Researcher: The target is a bacterial GIY-YIG domain-containing protein: MDTWNVYMVRCSDSSLYTGIAMDVARRVGEHNTNDVLAARYTRARRPVTLVYQEKYDTRSEASIREYEIKQMGRKEKLMLLDAHLALK

The starting nanobody, numbered sequentially along its chain, is: QVQLVESGGGLVQTGGSLRLSCAASGRTFLVPSMGWFRQAPGKEREFVSSIRRIGGRTFYANSVKGRFTISRDNAKNTVYLQMNSLKAEDTAVYYCAAALYWGLNYDPEEAYNYWGQGTQVTVSS

Computed backbone of the complex, before any changes:
């Protein structure tokens, strides 16, 4: 059974972009290399690097979390990123 | 930015039951996972149980499986630990904890960023 992930990438201008995907590595590759499948935001700010990931059992759950993260300010997003990095 | 307050501890005889509560307040959307740790006298603090805020997936230490049940009331931002069939070895201070990142089902103590002050559970013969 495949999982859904909420992820953040750091863009070339140090901004953070949040998305969901089943295959995060493939999706990050699309952001960096695929002009059709990349988001407009990330395409304009390449390269992007994966800095955060959370796993969920369904797309709906991941979407709820994606929305919550998008409502966070930058300081709160950096707190999540720092907590994630400290465990790796 | 997140505050946790435990309640429900006390003295109970072996075989008895207690229900712990942990009320979360503040920016609770920051923490996708909440759970319980416990520390018995002279021992290191150990993981007991956790629950995901979104989706409600639960995890338990082997020592409590089948006896303890974690649950969440989404409307109240409150997590409960129902403890049944209590044994003397369950005697400990129980701490509610919340994590900014939950990566793993049995996240180590250092994964948890916010902690309550603890509530004493004492199981006597």
């Amino acid at each position: 059974m495949d999982t859904w992930n909420v992820y953040m990438v750091r863009c070339s201008d140090s901004s953070l972009y949040t998305g969901i995907a089943m295959d995060v590595a493939r999706r990050v590759g699309e952001h960096n290399t695929n002009d059709v499948l990349a988001a407009r935001y990330t395409r304009a700010r390449r390269p992007v690097t994966l800095v955060y990931q959370e796993k969920y059992d369904t797309r709906s759950e991941a979407s709820i979390r994606e929305y919550e993260i998008k409502q966070m300010g930058r300081k709160e997003k950096l707190m999540l990123l720092d907590a994630h990095l400290a465990l790796k | 930015q997140v505050q946790l307050v435990e309640s429900g501890g006390g003295l109970v005889q072996t075989g008895g039951s207690l229900r712990l509560s942990c009320a979360a307040s503040g920016r609770t959307f920051l923490v996708p996972s909440m759970g319980w740790f416990r520390q018995a006298p002279g021992k290191e603090r150990e993981f007991v149980s956790s629950i995901r805020r979104i989706g409600g997936r639960t995890f338990y230490a082997n020592s409590v499986k089948g006896r303890f049940t974690i649950s969440r009331d989404n409307a109240k931002n409150t997590v409960y630990l129902q403890m049944n069939s209590l044994k003397a070895e369950d005697t400990a201070v129980y701490y509610c904890a919340a994590a900014l990142y939950w990566g793993l089902n049995y996240d180590p103590e250092e994964a948890y960023n916010y902690w309550g002050q603890g509530t004493q559970v004492t199981v006597s013969s």

Every structure and binding effect here is computed, not measured.

What happens when the binder takes phenylalanine 29 to leucine, leucine 100 to isoleucine and leucine 104 to aspartate?

Modeller: Computed binding goes up, and this mutant becomes the reference. Binder Asp104 forms a salt bridge with target Lys55, where leucine had no steady partner. Leu29 keeps a backbone hydrogen bond to target Arg65 but shifts from Met72 to Glu68, while Ile100 still covers target Met79, Leu80 and Ala83. The new charge pair may outweigh packing lost by binder Pro32 and Trp102, though no swap is isolated.

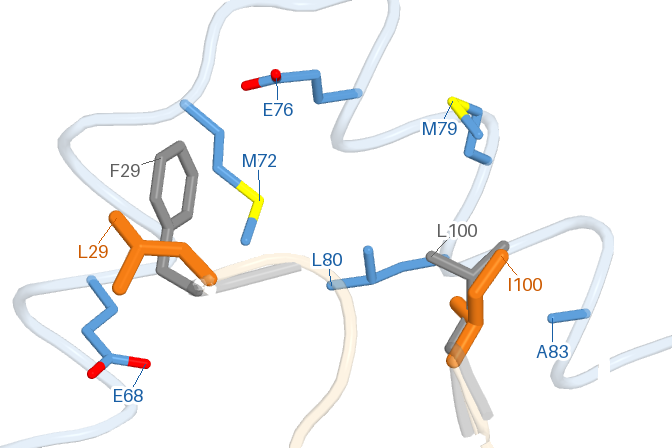
Leucine 100 to isoleucine and phenylalanine 29 to leucine near target Glu68, Met72 and Met79, with old side chains gray, new ones orange and target residues blue. Throughout, dashed lines are the polar contacts of just the one model drawn; the text counts only contacts that most of the models share.

Researcher: What about arginine 53 to glutamine, glycine 55 to alanine and tyrosine 101 to phenylalanine?

Modeller: The calculation strongly disfavors them and finds no reliable placement. In the reference, binder Arg53 pairs with target Glu68, and Tyr101 hydrogen-bonds to the backbone of target Gln53. Removing both the charge and the hydroxyl could explain the loss.

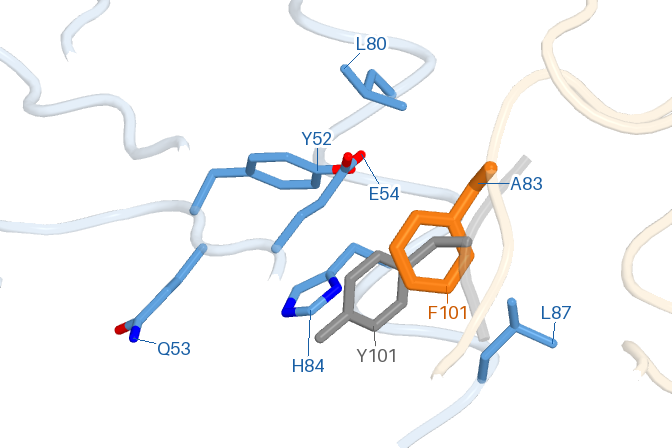
Tyrosine 101 to phenylalanine beside target Tyr52, Gln53 and His84.

Researcher: And leucine 29 to histidine, arginine 52 to glutamine and isoleucine 100 to valine?

Modeller: This is expected to be a weaker binder. Binder Arg52 bonds to the target's Lys55 backbone and lies against Tyr56, whereas Gln52 only grazes Lys55. Val100 keeps target Leu80 but loses Met79 and Ala83, so both replacements may be too short. His29 retains the backbone bond and moves from target Glu68 to Met72.

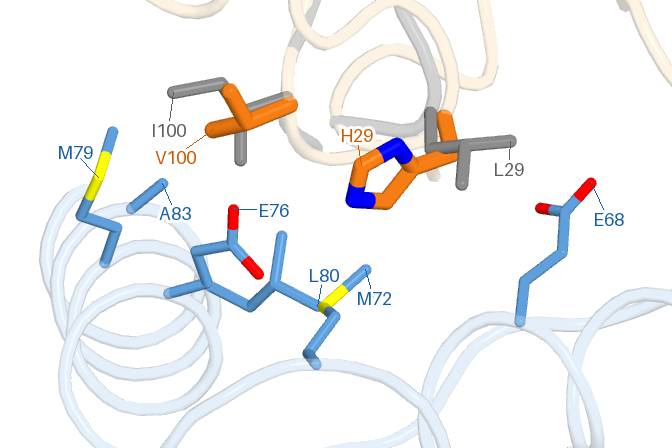
Isoleucine 100 to valine and leucine 29 to histidine, with target Met72, Met79 and Leu80.

Researcher: How do arginine 27 to threonine, tyrosine 101 to lysine and aspartate 104 to glutamate fare?

Modeller: Computed binding goes down sharply. Binder Thr27 loses the salt bridge to target Glu76. Lys101 still reaches target His84 and Leu87 but gives up Tyr52, Glu54, Ala83 and the Gln53 bond, suggesting that a flexible chain replaces the broad ring poorly. Glu104 preserves the bridge to target Lys55.

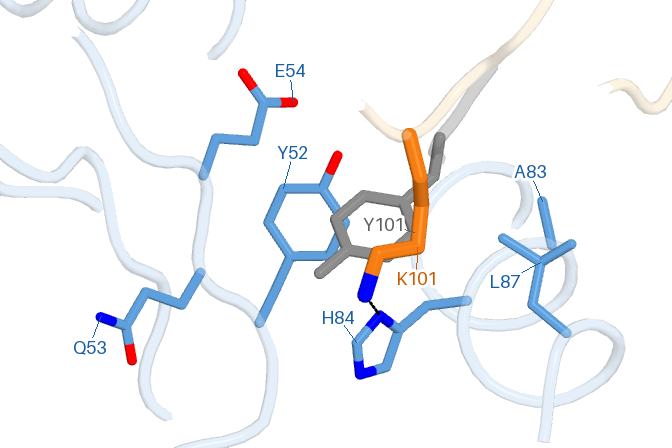
Tyrosine 101 to lysine among target Tyr52, His84 and Leu87.

Researcher: Suppose the swaps are arginine 53 to glycine, isoleucine 54 to lysine, isoleucine 100 to tryptophan and tyrosine 101 to asparagine.

Modeller: They are predicted to be very harmful, and the binding position becomes uncertain. Binder Ile54 normally nestles among target Tyr56, Glu61, Ile64 and Arg65. Putting a charge there, enlarging binder position 100 and removing the Arg53 bridge and Tyr101 ring probably disturbs too much at once.

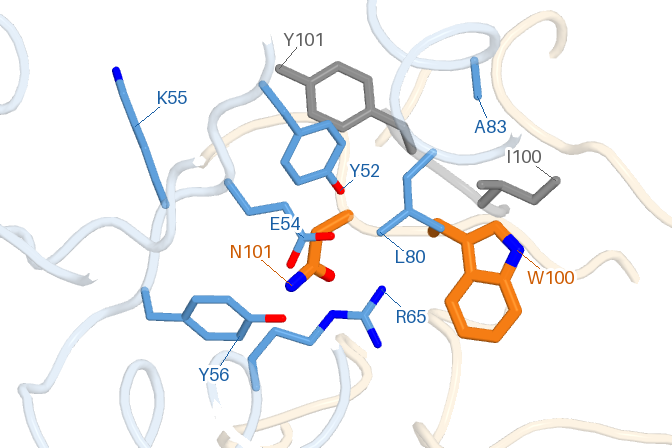
Tyrosine 101 to asparagine and isoleucine 100 to tryptophan, overlaid on the reference pose near target Tyr52, Arg65 and Leu80.

Researcher: What comes of arginine 27 to histidine, leucine 30 to tryptophan and arginine 57 to asparagine?

Modeller: A much weaker binder is expected. Binder His27 hardly reaches target Glu76, and Asn57 turns the salt bridge with target Asp57 into a hydrogen bond. Trp30 keeps target Met72 and gains a backbone bond to Arg65, but leaves Glu76 and Met79. Binder Leu29, Ile100 and Tyr101 also lose some packing, perhaps displaced by the bulky ring.

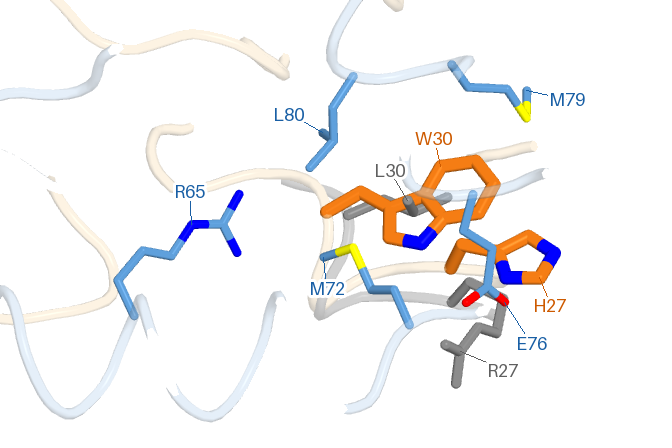
Leucine 30 to tryptophan and arginine 27 to histidine near target Arg65, Met72 and Glu76.

Researcher: Take arginine 27 to threonine, arginine 52 to tyrosine, isoleucine 100 to leucine and tyrosine 101 to leucine.

Modeller: That mutant is heavily disfavored, with no dependable modelled complex. The starting binder already accommodates Leu100, so suspicion falls more on the other swaps, which remove side chains that bond to target Glu76, Lys55 and Gln53.

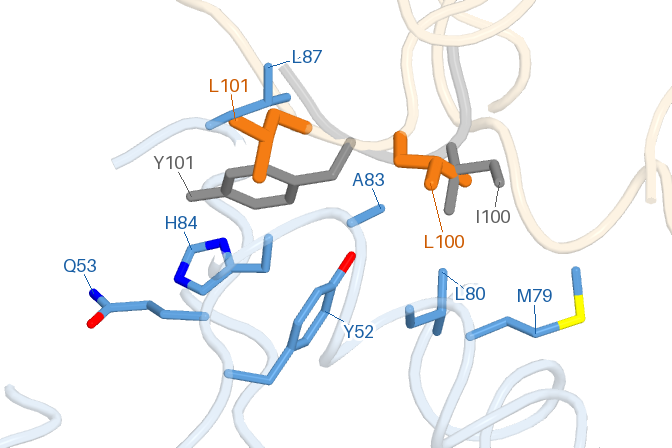
Tyrosine 101 to leucine and isoleucine 100 to leucine, with target Tyr52, Leu80 and His84.

Researcher: What about arginine 52 to lysine, glycine 55 to leucine and arginine 57 to isoleucine?

Modeller: Computed binding drops steeply, and the new contacts cannot be trusted. Binder Ile57 has no charge to offer target Asp57. Gly55 sits at the edge of target Glu61, where leucine might crowd the site or strain the binder's loop.

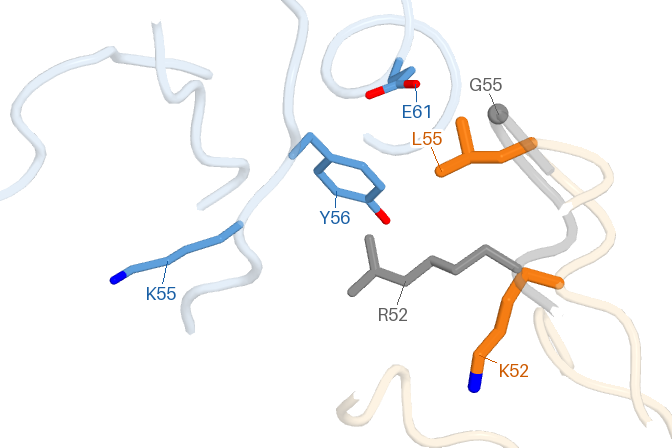
Arginine 52 to lysine and glycine 55 to leucine beside target Lys55, Tyr56 and Glu61.

Researcher: And proline 32 to alanine, arginine 52 to lysine, arginine 57 to lysine and tyrosine 101 to valine?

Modeller: Together they are predicted to be harmful. Despite keeping their charges, binder Lys52 loses hold of target Lys55 and Tyr56, and Lys57 only brushes target Asp57. Val101 retains much of tyrosine's packing but loses target Glu54 and the Gln53 bond. Ala32 gives up only faint contacts.

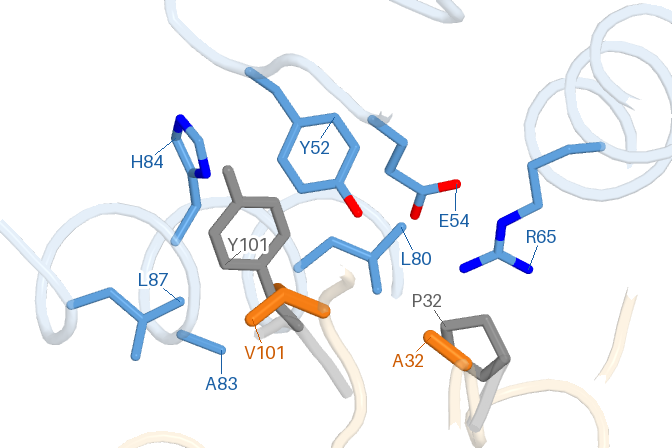
Tyrosine 101 to valine and proline 32 to alanine near target Tyr52, Glu54 and His84.

Researcher: How about leucine 30 to serine, glycine 55 to serine, isoleucine 100 to leucine and aspartate 104 to leucine?

Modeller: This is expected to be a far weaker binder, without a clear docking position. Binder Leu104 cannot pair with target Lys55, and small, polar Ser30 is unlikely to replace leucine's packing across target Met72, Glu76 and Met79.

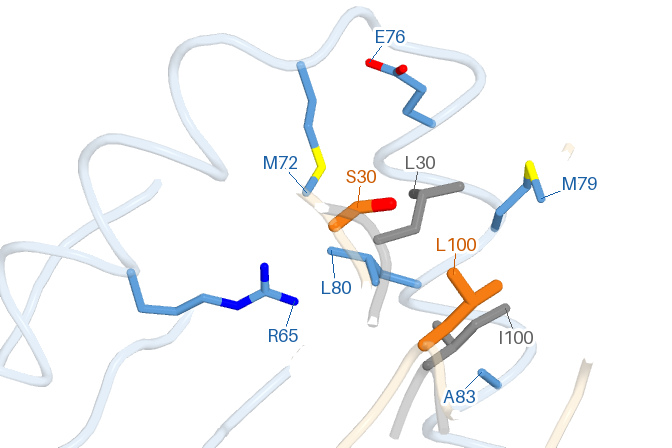
Isoleucine 100 to leucine and leucine 30 to serine, with target Met72, Glu76 and Met79.

Researcher: What do leucine 30 to asparagine, isoleucine 100 to arginine and tryptophan 102 to arginine do?

Modeller: They send computed binding far down. Binder Arg102 gains a bond to the target's Lys55 backbone and rests on Tyr56, but Asn30 and Arg100 make only glancing contacts. Binder Arg27 and Leu29 lose their partners too. The greasy target surface around Met79 seems poorly suited to polar replacements.

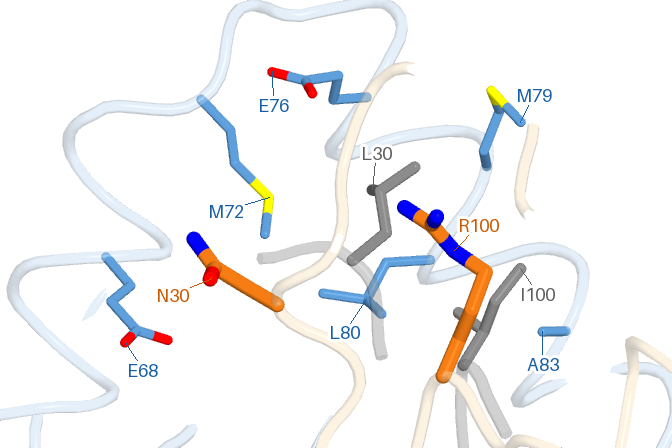
Isoleucine 100 to arginine and leucine 30 to asparagine near target Met72, Met79 and Leu80.

Researcher: Consider arginine 52 to aspartate, isoleucine 54 to phenylalanine and tyrosine 114 to phenylalanine.

Modeller: The calculation strongly disfavors this mutant and leaves its placement unresolved. Binder Asp52 cannot donate arginine's hydrogen bond to the target backbone, and Phe54 may be too large beside target Tyr56 and Ile64. Binder Tyr114 only skims target Met79, making it a less likely cause.

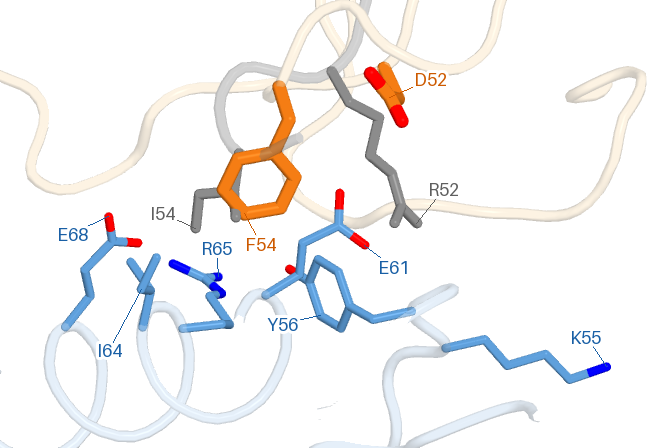
Isoleucine 54 to phenylalanine and arginine 52 to aspartate beside target Lys55, Tyr56 and Ile64.

Researcher: What of arginine 57 to tyrosine, isoleucine 100 to glycine, tyrosine 101 to phenylalanine and aspartate 104 to glutamine?

Modeller: These are predicted to be very harmful, and no convincing complex emerges. The binder loses the charges facing target Asp57 and Lys55, the side chain covering Leu80 and the hydroxyl near Gln53. Any of these could contribute.

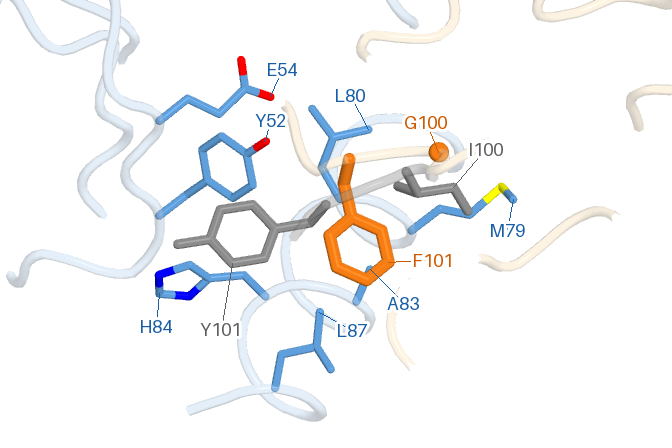
Tyrosine 101 to phenylalanine and isoleucine 100 to glycine, overlaid on the reference pose near target Met79, Leu80 and His84.

Researcher: And leucine 29 to proline, arginine 52 to lysine, glycine 103 to serine and glutamate 110 to lysine?

Modeller: This is expected to be a stronger binder, and it becomes the reference. Binder Pro29 keeps the backbone bond to target Arg65 while leaving Glu68. Here Lys52 preserves arginine's contacts with target Lys55 and Tyr56, and binder Pro32 gains packing against target Glu54. Ser103 has no steady partner, and Lys110 just brushes target Leu87. Proline may stiffen the loop, but the contacts do not clearly explain the gain.

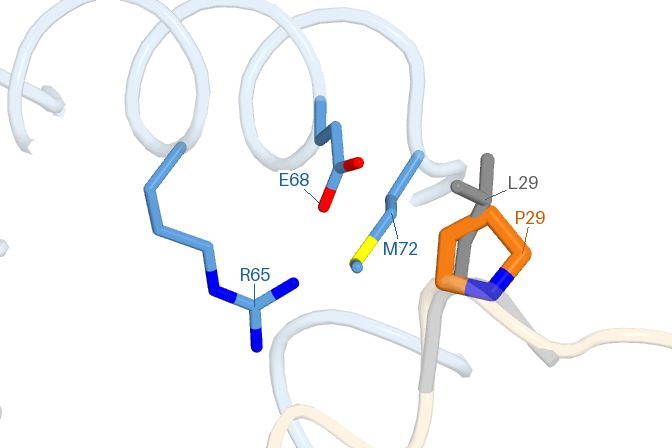
Leucine 29 to proline with target Arg65, Glu68 and Met72.

Researcher: What follows from arginine 27 to serine, isoleucine 54 to aspartate and isoleucine 100 to leucine?

Modeller: Computed binding falls a long way, with no trustworthy pose. Binder Ser27 cannot form the salt bridge to target Glu76, and Asp54 would put a negative charge into a partly hydrophobic site beside target Glu61.

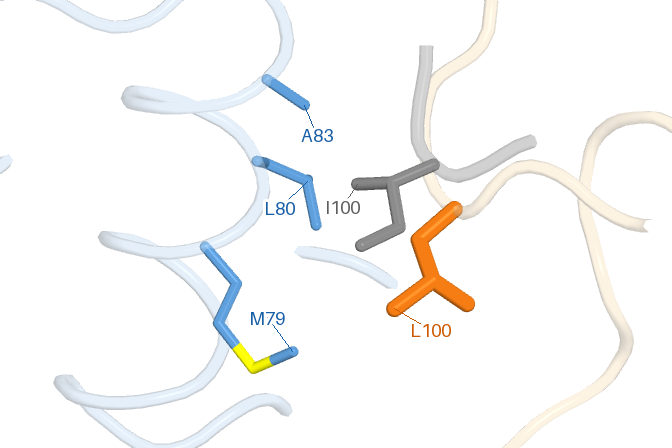
Isoleucine 100 to leucine, overlaid on the reference pose beside target Met79, Leu80 and Ala83.

Researcher: How do arginine 27 to lysine, proline 32 to tryptophan, tyrosine 101 to phenylalanine and serine 103 to valine fare?

Modeller: They are strongly disfavored by the calculation. Binder Lys27 keeps the bridge to target Glu76, but Phe101 loses target Tyr52 and the Gln53 bond. Trp32 and Val103 touch the target only lightly. Binder Lys52 also loses its hydrogen bond and Ile54 leaves target Ile64, possibly because tryptophan pushes that loop aside.

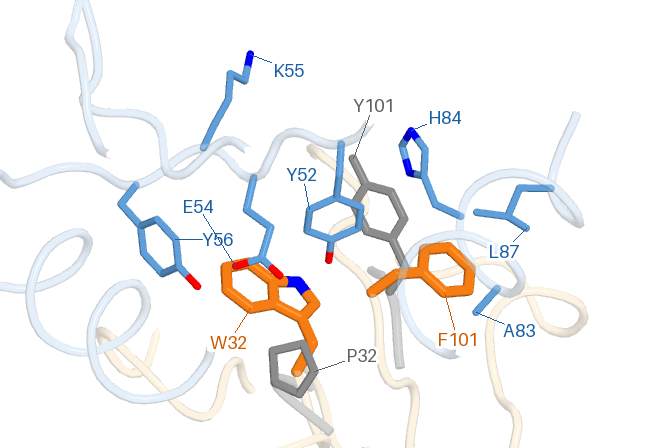
Tyrosine 101 to phenylalanine and proline 32 to tryptophan near target Tyr52, Glu54 and Tyr56.

Researcher: What about leucine 30 to isoleucine, proline 32 to arginine and tyrosine 114 to serine?

Modeller: The mutant is expected to be a much weaker binder. Binder Arg32 gains a salt bridge to target Glu54 but sits near positively charged Arg65. Ile30 shifts from target Glu76 to Met79, and Ser114 has no steady contact. Although binder Trp102 regains packing, Lys52 and Tyr101 lose their bonds to the target backbone, which may cost more than the additions supply.

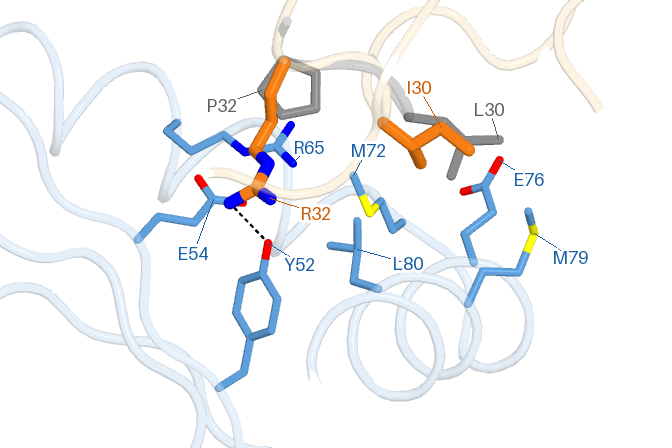
Proline 32 to arginine and leucine 30 to isoleucine, with target Glu54, Arg65 and Met79.

Researcher: And valine 31 to glutamine, proline 32 to alanine and aspartate 107 to glycine?

Modeller: Computed binding goes up greatly, making this the reference. Binder Gln31 and Gly107 have no steady target contact, and Ala32 only grazes target Glu54 and Arg65, where proline packed. Elsewhere, binder Ile100 gains a backbone hydrogen bond to target Arg65 and Pro29 settles against target Glu68, while Leu30 leaves target Glu76. The loops may be reseating, but Ala32 cannot take sole credit, since it also appears in a disfavored mutant.

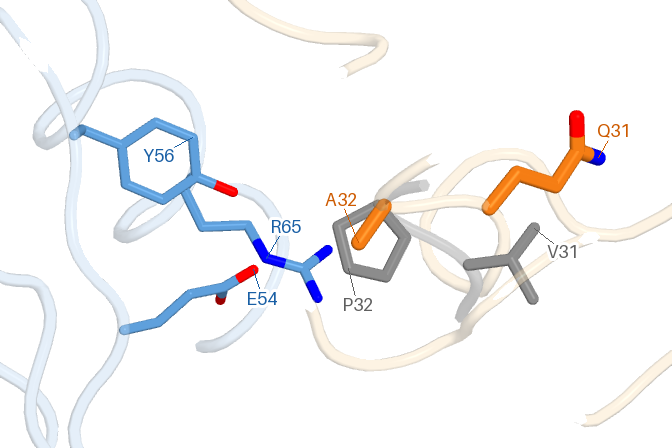
Proline 32 to alanine and valine 31 to glutamine near target Glu54, Tyr56 and Arg65.

Researcher: Which design is best overall?

Modeller: That reference, which is predicted to bind far better than the start. It carries Pro29, Gln31, Ala32, Lys52, Ile100, Ser103, Asp104, Gly107 and Lys110: QVQLVESGGGLVQTGGSLRLSCAASGRTPLQASMGWFRQAPGKEREFVSSIKRIGGRTFYANSVKGRFTISRDNAKNTVYLQMNSLKAEDTAVYYCAAAIYWSDNYGPEKAYNYWGQGTQVTVSS

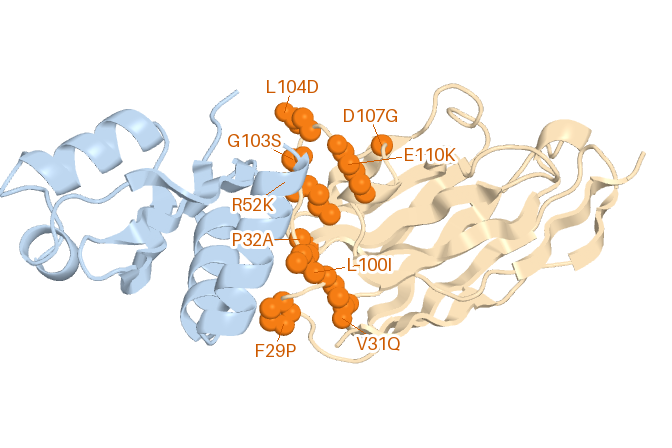
The final complex, with the target pale blue, the binder pale orange and side chains that differ from the start as orange spheres.

Researcher: What does this target want from a binder?

Modeller: The predictions favor hydrophobic anchors supported by charge pairs, though grouped swaps leave individual contributions uncertain. Binder Ile54 fits against target Tyr56 and Ile64, and Ile100 covers the target helix at Met79, Leu80 and Ala83. Binder Tyr101 supplies a ring for target Tyr52, His84 and Leu87, plus a hydrogen bond to the Gln53 backbone.

Around these, the favored binder pairs Arg27, Arg53, Arg57 and Asp104 with target Glu76, Glu68, Asp57 and Lys55, respectively. It has a long, positive hydrogen-bond donor at position 52, and its backbone at 29 and 100 engages target Arg65.

The predictions disfavor mutants that strip those charges, replace binder Leu30, Gly55 or Tyr101, put large side chains at 32, or place charged or aromatic ones at 54 or 100. Shrinking position 100 is disfavored too. With the anchors kept, loop positions that hardly meet the target can still offer computed gains.